The site on this Chitinivorax ferredoxin posed a problem of mixed chemistry. A short helix carried leucines among charged side chains, with a strand and several loops around it, so a binder had to cover greasy surface without leaving nearby polar groups stripped of water and unpartnered. The binder was a 117-residue nanobody. All structures and binding calls here were computed, reflecting predicted interface quality with no experiment behind them.

Target sequence: MPSITFSSSTMPNEVTLEYVPDGSTTVLDLARLESLPIYWHCGLGTCGTCAARVTVLSGVERGMGNKERNVLIRFDKPAEVRPGDANWRLLCGYLLTGETLRVEW

Starting nanobody: QVQLQESGGGLVEAGGSLRLSCLGSGLTSSINLMGWFRQAPGKEREFVASIASKGDVTNYADSVKGRFTISRDNAKNTVYLQMSSLKPEDTAVYYCAGRAEPFTVVWGQGTQVTVSS

Backbone model:
């Protein structure tokens, strides 16, 4: 069963949520539905405040498109994908496709 | 099999009010959270509001705080979004969503809300 572990200094404990992949729900959608205190302002994927560090613990490390890269660079975040590392990603565009993830902010 | 159906969308003047409803069929009391999301043309889907199964915890996007109220009626298996002080920026398709066993997110088909100036 794929899962996502959410961790932040704004939470007393980590939260691990199992999920069934559907290819259309994003990490941000799930976090907001579960009322996690994840930072975000615009909901448009342009302001960079839905950015978080994502580690793929199991599954395929996905690449980064130009739109996501440009937003991360604009807000002075690394926009490289190094497999196995905690990489900065925009959660509002990160689809739930069956990977087991750790998400930190 | 769990299904969600939105209703109550339409055309409304800026400053006006509208109430959206989300009716669940096949839902059990084991659904922990229900929420509303919206998507305007050419934009990413954004969170609007959520409510816990007991109705004791609510959460709102900053853009709607003070204007929108989420509530639920467990006897009718229905979640509501009361929208007031509507702005043209609130124009979007509004989706109901929920977590169902086994850990699936279920989405409704959406209802259009159009706020005219």
């Amino acid at each position: 069963m794929p899962s996502i572990t959410f961790s932040s200094s704004t939470m007393p404990n980590e939260v691990t949520l199992e999920y069934v992949p559907d290819g259309s729900t994003t990490v941000l959608d799930l976090a907001r539905l579960e009322s996690l205190p994840i930072y975000w302002h615009c909901g448009l994927g342009t302001c960079g405040t839905c950015a978080a560090r994502v580690t793929v613990l199991s599954g395929v490390e996905r690449g980064m498109g130009n739109k996501e890269r440009n937003v991360l660079i604009r807000f002075d975040k690394p926009a490289e994908v190094r497999p196995g590392d905690a990489n900065w990603r925009l959660l509002c565009g990160y689809l739930l496709t069956g990977e087991t993830l750790r998400v930190e902010w | 099999q769990v299904q969600l159906q939105e209703s109550g969308g339409g055309l409304v003047e800026a400053g006006g009010s509208l109430r959206l409803s989300c009716l669940g069929s096949g839902l059990t009391s084991s659904i922990n959270l229900m929420g509303w999301f919206r998507q305007a043309p050419g934009k990413e889907r954004e969170f609007v509001a959520s409510i816990a199964s007991k109705g004791d915890v609510t959460n709102y996007a900053d853009s709607v705080k003070g204007r929108f109220t989420i509530s639920r009626d467990n006897a009718k298996n229905t979640v509501y979004l009361q929208m007031s002080s509507l702005k043209p920026e609130d124009t979007a398709v509004y989706y109901c969503a929920g977590r169902a066993e086994p850990f699936t997110v279920v989405w409704g088909q959406g209802t259009q809300v159009t706020v005219s100036s």

Numbering runs sequentially along each chain, not by an antibody scheme. In the starting model, the binder's Leu33, Phe37 and Arg99 gathered around the target's own Leu33, on the helix. From the nanobody framework, Arg45 formed a salt bridge with target Asp29, Trp107 hydrogen-bonded to target Thr25, and Phe47 lay against target Arg32 and Trp40. Each step was made on the incumbent, the best design up to that point.

## Step 1: position 99

The variant with serine in place of binder Arg99 was predicted to lose a great deal of affinity. From CDR3, the arginine had formed a salt bridge with target Glu34, hydrogen-bonded to the backbone of target Glu18 and lain along target Leu30 and Leu33. Serine was probably too short for these jobs, and the variant could not be placed reliably.

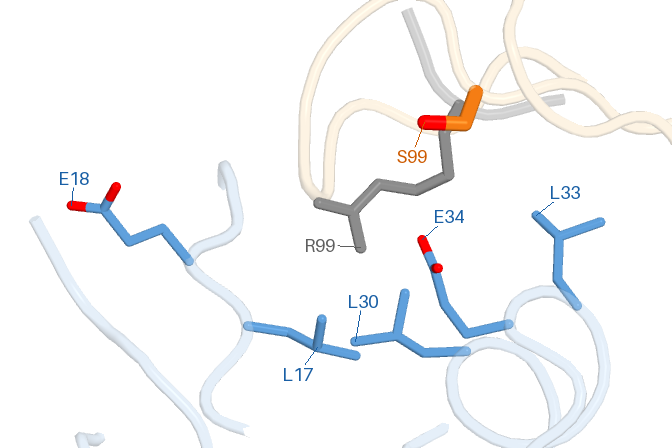
Serine (orange) in place of Arg99 (gray), laid onto the earlier pose, with target Glu18, Leu30, Leu33 and Glu34 (blue). Dashes in these pictures mark polar contacts in a single prediction; the text counts only contacts that most of the models share.

## Step 2: positions 33 and 105

Phenylalanine in place of binder Leu33, with leucine in place of Val105, drew a computed call of far worse. The original leucine had rested against target Leu33 and Glu34, while the valine grazed target Asp22, Thr25, Leu30 and Leu33. No dependable complex emerged. The added bulk may have crowded the helix, but neither change could be blamed separately.

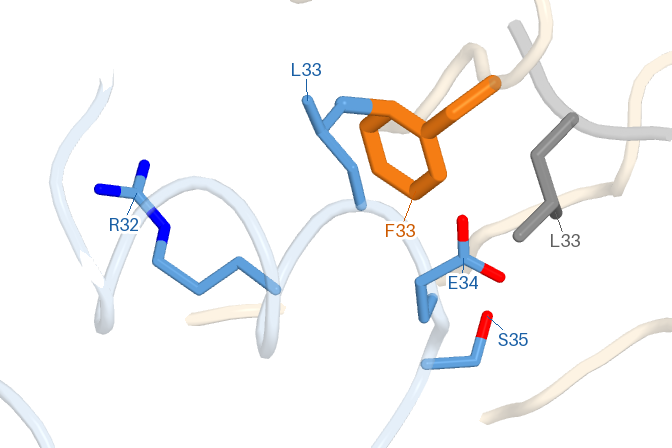
Phenylalanine in place of binder Leu33, with target Arg32, Leu33, Glu34 and Ser35.

## Step 3: positions 99 and 104

According to the structural model, valine in place of binder Arg99 and leucine in place of Thr104 sharply decreased binding. The threonine had only brushed target Val20, whereas the arginine had made polar bonds that valine cannot form. That made position 99 the likelier cause, although the changes came together and the new pose was uncertain.

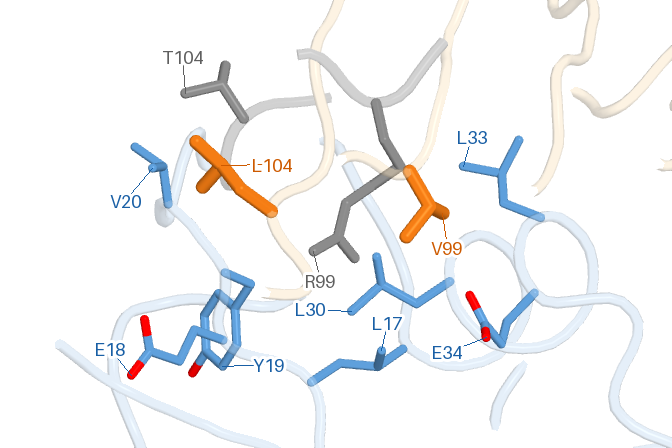
Valine in place of Arg99 and leucine in place of Thr104, with target Glu18, Val20, Leu33 and Glu34.

## Step 4: position 50

With asparagine in place of binder Ser50, the predicted affinity rose. This CDR2 residue kept its hydrogen bond to target Ser35 and added one to the backbone of target Leu33. An amide reaches farther than a serine hydroxyl and has separate donor and acceptor groups, which plausibly suited the end of the helix. The variant became the incumbent.

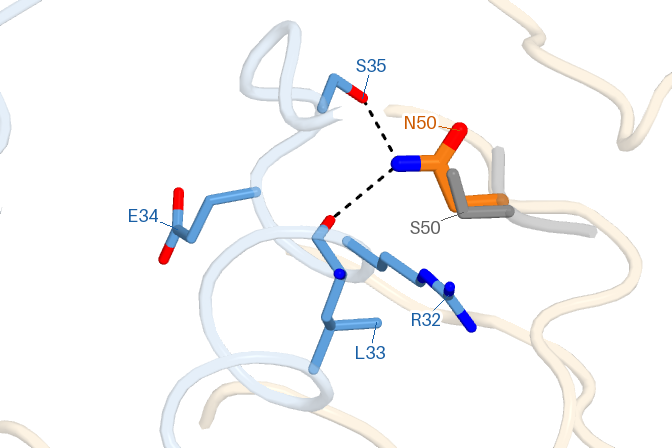
Asparagine in place of Ser50, with target Arg32, Leu33, Glu34 and Ser35.

## Step 5: position 98

The variant with tyrosine in place of binder Gly98 was modelled as a much weaker binder than the incumbent. The glycine had sat just within reach of target Leu33. There may have been no room for a ring, or CDR3 may have needed glycine's flexibility; without a trustworthy pose, the question stayed open.

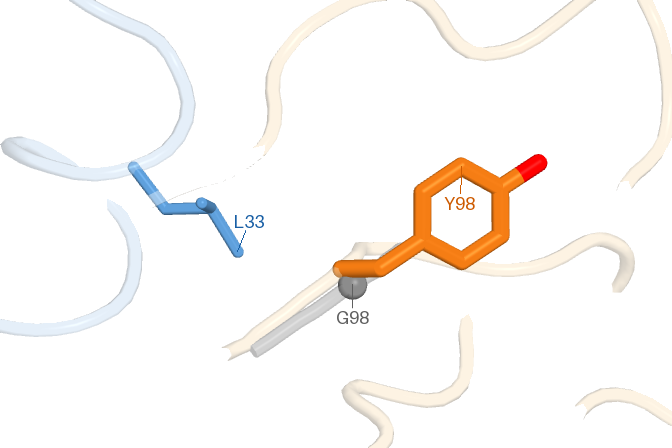
Tyrosine in place of Gly98, with target Leu33.

## Step 6: position 59

With tyrosine in place of binder Asn59, the modelled complex seemed more loosely bound. The CDR2 asparagine had hydrogen-bonded to target Ser35, while the tyrosine merely skimmed target Arg32. A glancing touch from a large ring apparently did not repay the loss of a well-placed polar bond.

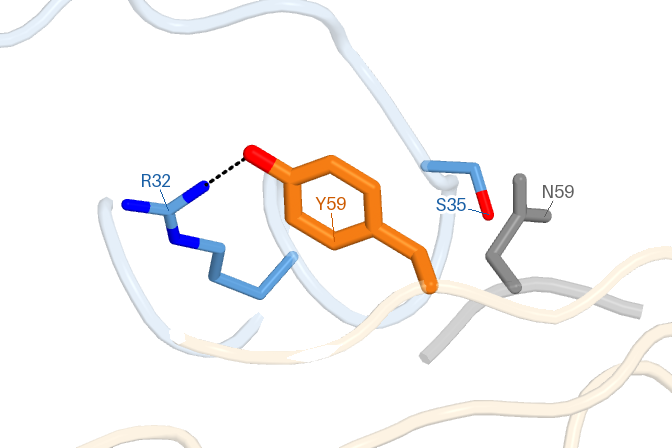
Tyrosine in place of Asn59, with target Arg32 and Ser35.

## Step 7: positions 50 and 54

The variant with serine in place of binder Asn50 and arginine in place of Lys54 lost predicted affinity. Position 50 gave up its hydrogen bonds to target Leu33 and Ser35, retaining only faint contact with target Arg32 and Ser35. Neither residue at 54 engaged the target steadily. Read alongside step 4, this pointed to the return of serine as the cause.

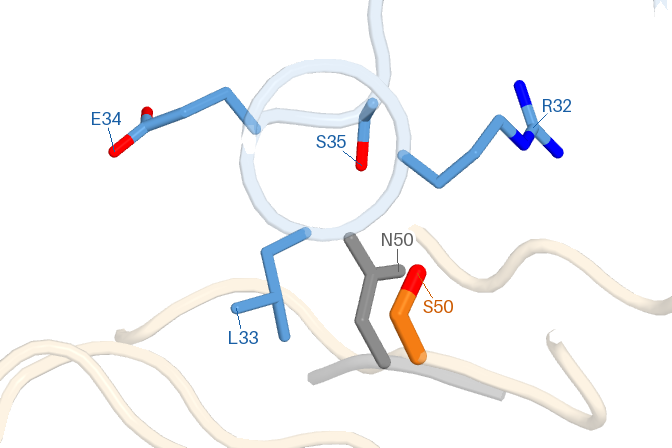
Serine in place of Asn50, with target Arg32, Leu33, Glu34 and Ser35.

## Step 8: position 105

For asparagine in place of binder Val105, the computed call was far worse. In the incumbent, this CDR3 valine nestled against target Thr25 and Leu33. The variant found no convincing pose, perhaps because an amide is costly to bury beside a leucine.

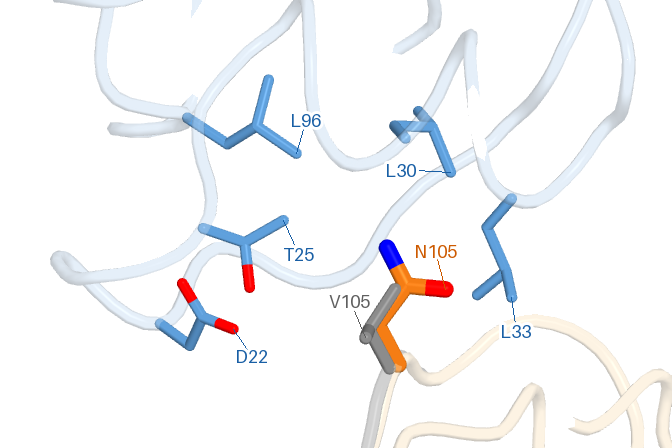
Asparagine in place of Val105, laid onto the earlier pose, with target Asp22, Thr25, Leu30 and Leu33.

## Step 9: positions 33 and 103

According to the structural model, isoleucine in place of binder Leu33 and glutamine in place of Phe103 increased binding. The isoleucine met target Leu33 and Glu34, where the incumbent's leucine had met only Glu34. The glutamine lost the ring's contact with target Met1, but stayed against target Glu18 and Tyr19 and kept the backbone-to-backbone hydrogen bond with target Val20, which evidently needed no aromatic side chain. This step alone could not divide the credit, and both changes were carried forward.

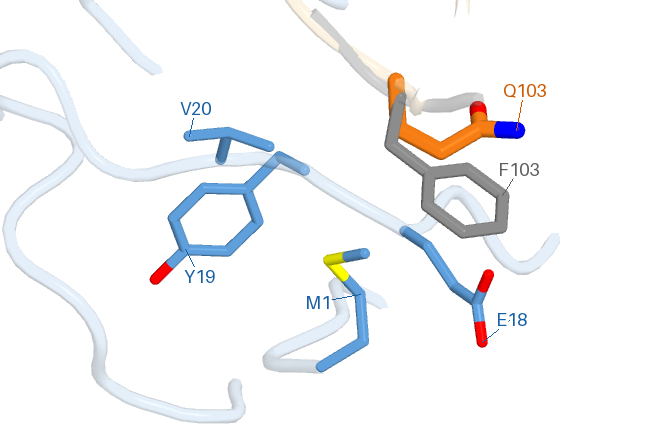
Glutamine in place of Phe103, with target Met1, Glu18, Tyr19 and Val20.

## Step 10: position 34

With tryptophan in place of binder Met34, the computed affinity rose. Old and new residues alike made only marginal contact with target Leu33, so direct contact did not explain the gain. Elsewhere, binder Arg99 and Val105 settled against target Leu33, and binder Thr104 against target Val20. The larger CDR1 side chain may have acted indirectly by adjusting how CDR3 sat. Trp34 joined the incumbent.

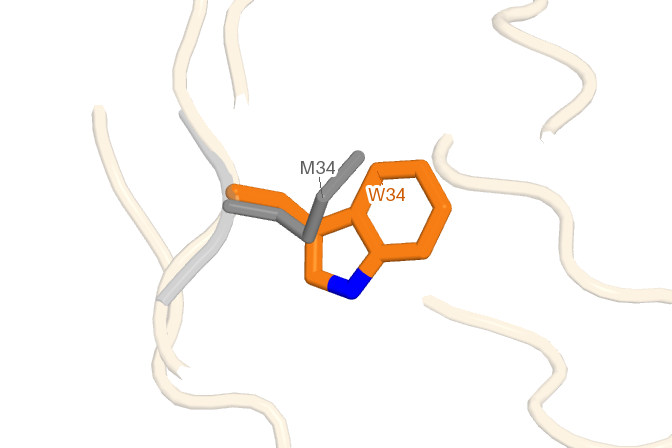
Tryptophan in place of Met34, with no target residue close enough to be drawn.

## Step 11: position 99

The variant with lysine in place of binder Arg99 was predicted to be a far weaker binder than the incumbent. Lysine preserved the salt bridge to target Glu34 and the contacts with target Leu30 and Leu33. However, the hydrogen bond to the backbone of target Glu18 disappeared, and binder Thr104 came away from target Val20. Positive charge thus seemed insufficient: arginine's broad guanidinium group could link helix and strand in a way that lysine's amine apparently could not.

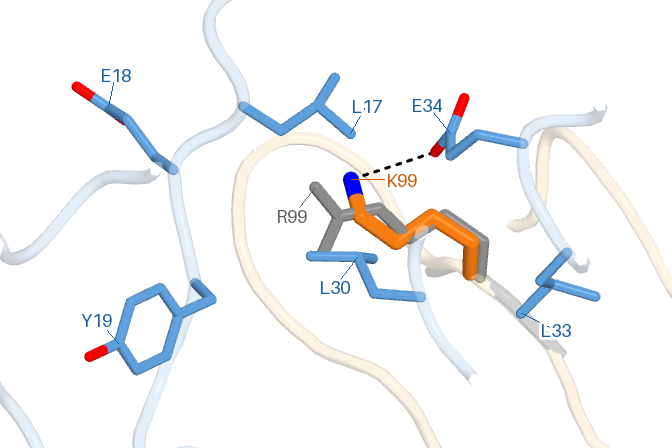
Lysine in place of Arg99, with target Glu18, Leu30, Leu33 and Glu34.

## Step 12: position 33

Leucine in place of binder Ile33 drew a computed call of about the same. Leucine still touched target Glu34 but no longer target Leu33, at little apparent cost, and the incumbent kept isoleucine. This suggested that Gln103 had supplied the gain in step 9, though Trp34 had since altered the background.

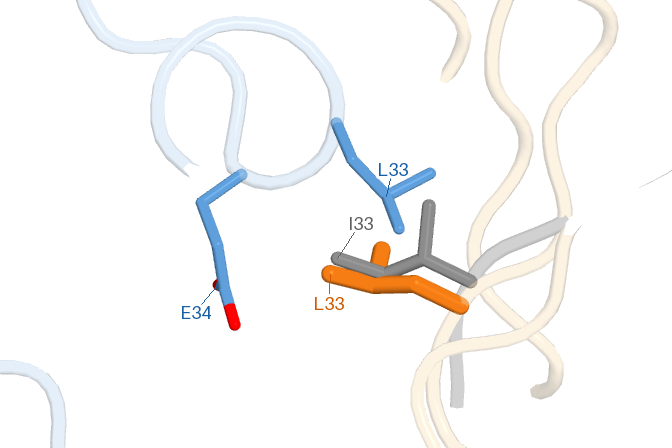
Leucine in place of binder Ile33, with target Leu33 and Glu34.

## Step 13: position 99

In the structural model, threonine in place of binder Arg99 greatly decreased binding. Of the arginine's contacts, only that with target Leu33 survived. The nanobody also shifted, and its framework Glu46 parted from target Trp40, suggesting that the arginine had helped to orient the whole binder.

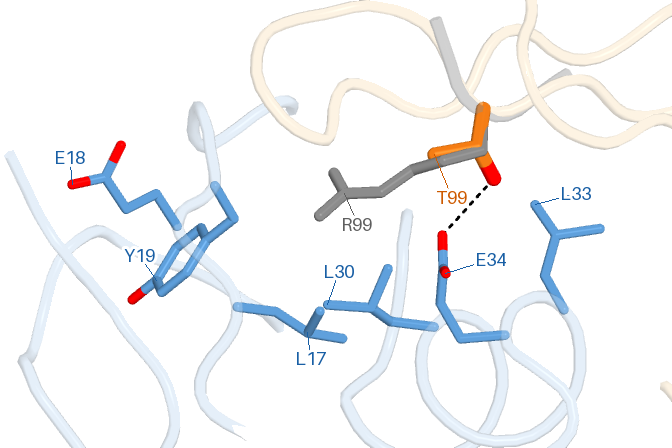
Threonine in place of Arg99, with target Glu18, Leu30, Leu33 and Glu34.

## Step 14: position 99

With aspartate in place of binder Arg99, the expected affinity fell steeply, and no reliable arrangement was found. A short acidic side chain could not donate the hydrogen bond to the backbone of target Glu18, and would probably repel target Glu34, the former salt-bridge partner.

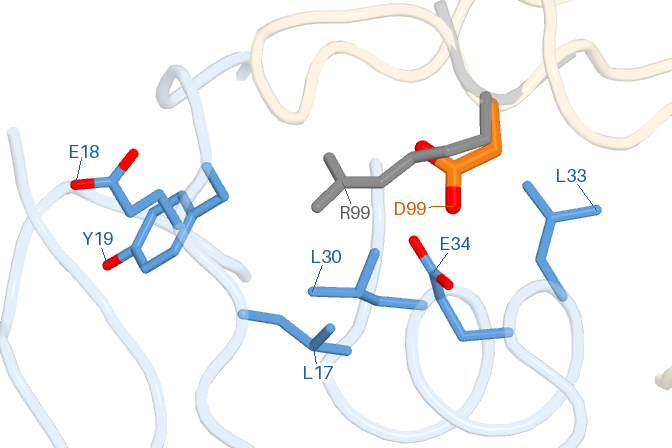
Aspartate in place of Arg99, laid onto the earlier pose, with target Glu18, Leu30, Leu33 and Glu34.

## Step 15: position 99

The variant with glutamine in place of binder Arg99 was computed to bind much more weakly than the incumbent, and its placement was uncertain. Glutamine can donate hydrogen bonds, but it lacks the charge and reach that had seemingly let arginine hold target Glu34 and Glu18 together.

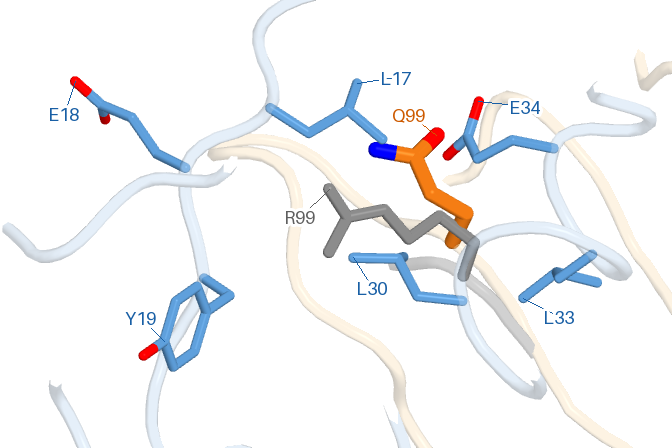
Glutamine in place of Arg99, with target Glu18, Leu30, Leu33 and Glu34.

## Step 16: positions 35 and 103

With arginine in place of binder Gly35 and serine in place of Gln103, the predicted complex seemed far more loosely bound and had no settled geometry. The glycine had lightly touched target Leu33, while the glutamine had lain against target Glu18 and paired backbones with target Val20. Forcing a long, charged side chain toward the leucine was a plausible cause, but the serine could not be cleared.

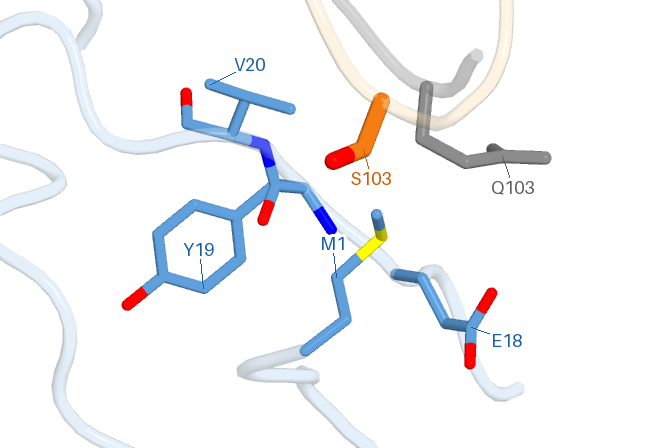
Serine in place of Gln103, laid onto the earlier pose, with target Met1, Glu18, Tyr19 and Val20.

## Step 17: positions 98 and 99

The variant with asparagine in place of binder Gly98 and lysine in place of Arg99 lost much of its predicted affinity. No credible pose remained to inspect. Lysine alone had already proved costly in the model, missing the backbone of target Glu18, so any further harm from an asparagine near target Leu33 could not be judged.

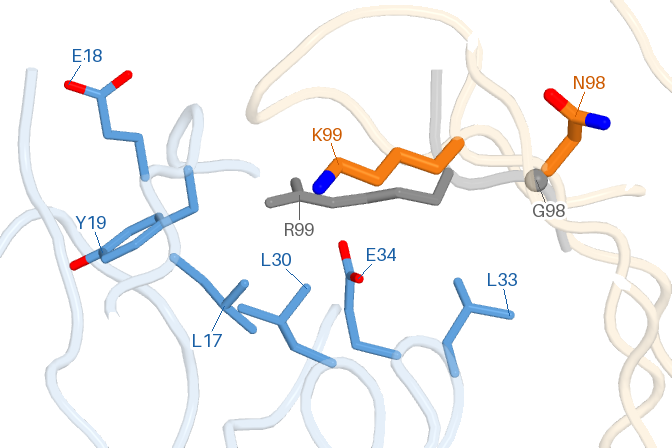
Asparagine in place of Gly98 and lysine in place of Arg99, laid onto the earlier pose, with target Glu18, Leu33 and Glu34.

## Step 18: position 105

For alanine in place of binder Val105, the computed call was far worse. Valine had fitted against target Thr25 and Leu33, whereas alanine scarcely reached target Asp22 and Thr25. Target Val20 also lost its backbone hydrogen bond with binder Gln103 and its contact with binder Thr104. The valine's nonpolar bulk therefore seemed to brace the neighbouring stretch of CDR3.

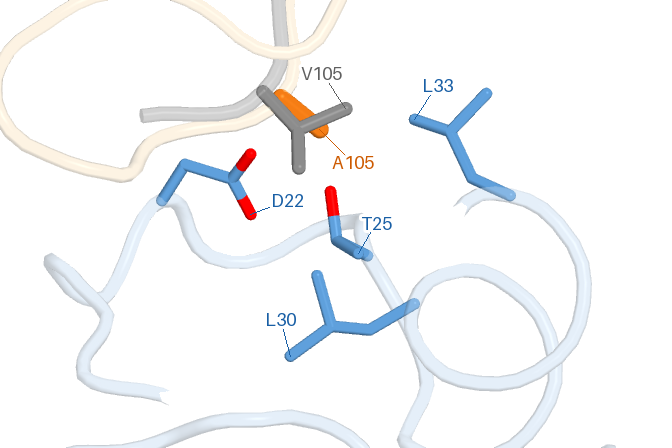
Alanine in place of Val105, with target Asp22, Thr25, Leu30 and Leu33.

## Step 19: position 50

According to the structural model, aspartate in place of binder Asn50 severely decreased binding. The incumbent's asparagine hydrogen-bonded to target Ser35 and the backbones of target Arg32 and Leu33, while the variant had no well-defined pose. Aspartate has nearly the same shape but lacks the amide donor, so it probably set a negative charge against backbone carbonyls at the end of the helix.

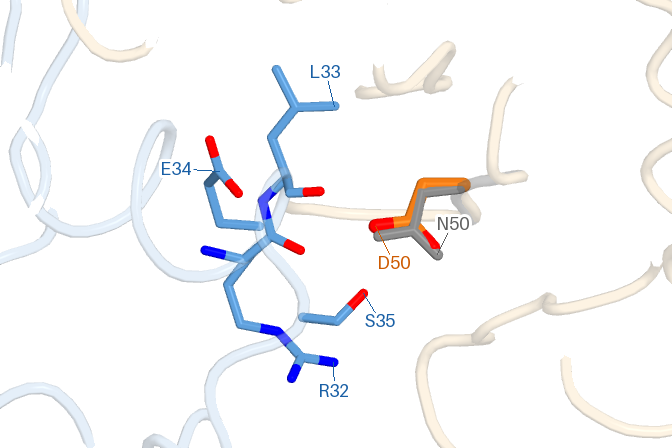
Aspartate in place of Asn50, laid onto the earlier pose, with target Arg32, Leu33, Glu34 and Ser35.

## The resulting design

The best design carried Ile33, Trp34, Asn50 and Gln103. It was predicted to bind far better than the starting nanobody, and its interface was modelled with confidence.

Final nanobody: QVQLQESGGGLVEAGGSLRLSCLGSGLTSSINIWGWFRQAPGKEREFVANIASKGDVTNYADSVKGRFTISRDNAKNTVYLQMSSLKPEDTAVYYCAGRAEPQTVVWGQGTQVTVSS

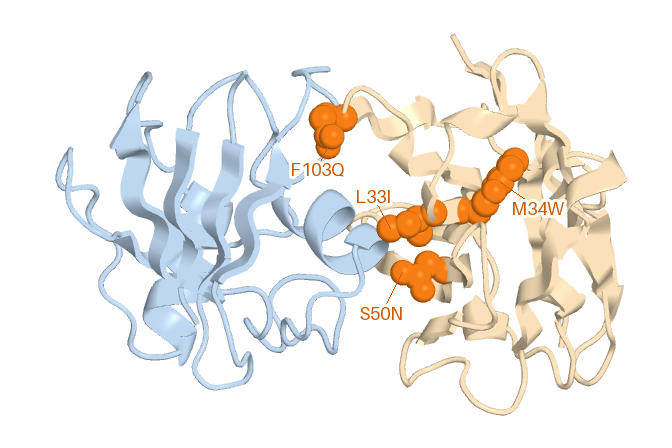
The whole final complex, with the target pale blue, the binder pale orange and the side chains that differ from the start as orange spheres.

## What this target wanted

Above all, the predictions favored arginine at binder position 99, covering target Leu30 and Leu33 while linking target Glu34 to the backbone of target Glu18. They favored a compact nonpolar valine at 105, and neutral asparagines at 50 and 59 to hydrogen-bond around target Ser35. Tryptophan was preferred at 34, probably indirectly. Glutamine served at 103, where the backbone paired with target Val20, and either isoleucine or leucine suited binder position 33. Framework Phe37, Arg45, Phe47 and Trp107 contacted the target in both starting and final models, but were never varied.

The predictions argued against every replacement tried for binder Arg99, even lysine, and against a smaller or polar residue at 105, an acid at 50, and tyrosine at 59 or 98. Added bulk at binder positions 33, 35 and 105 also warranted caution, although that evidence came only from paired changes.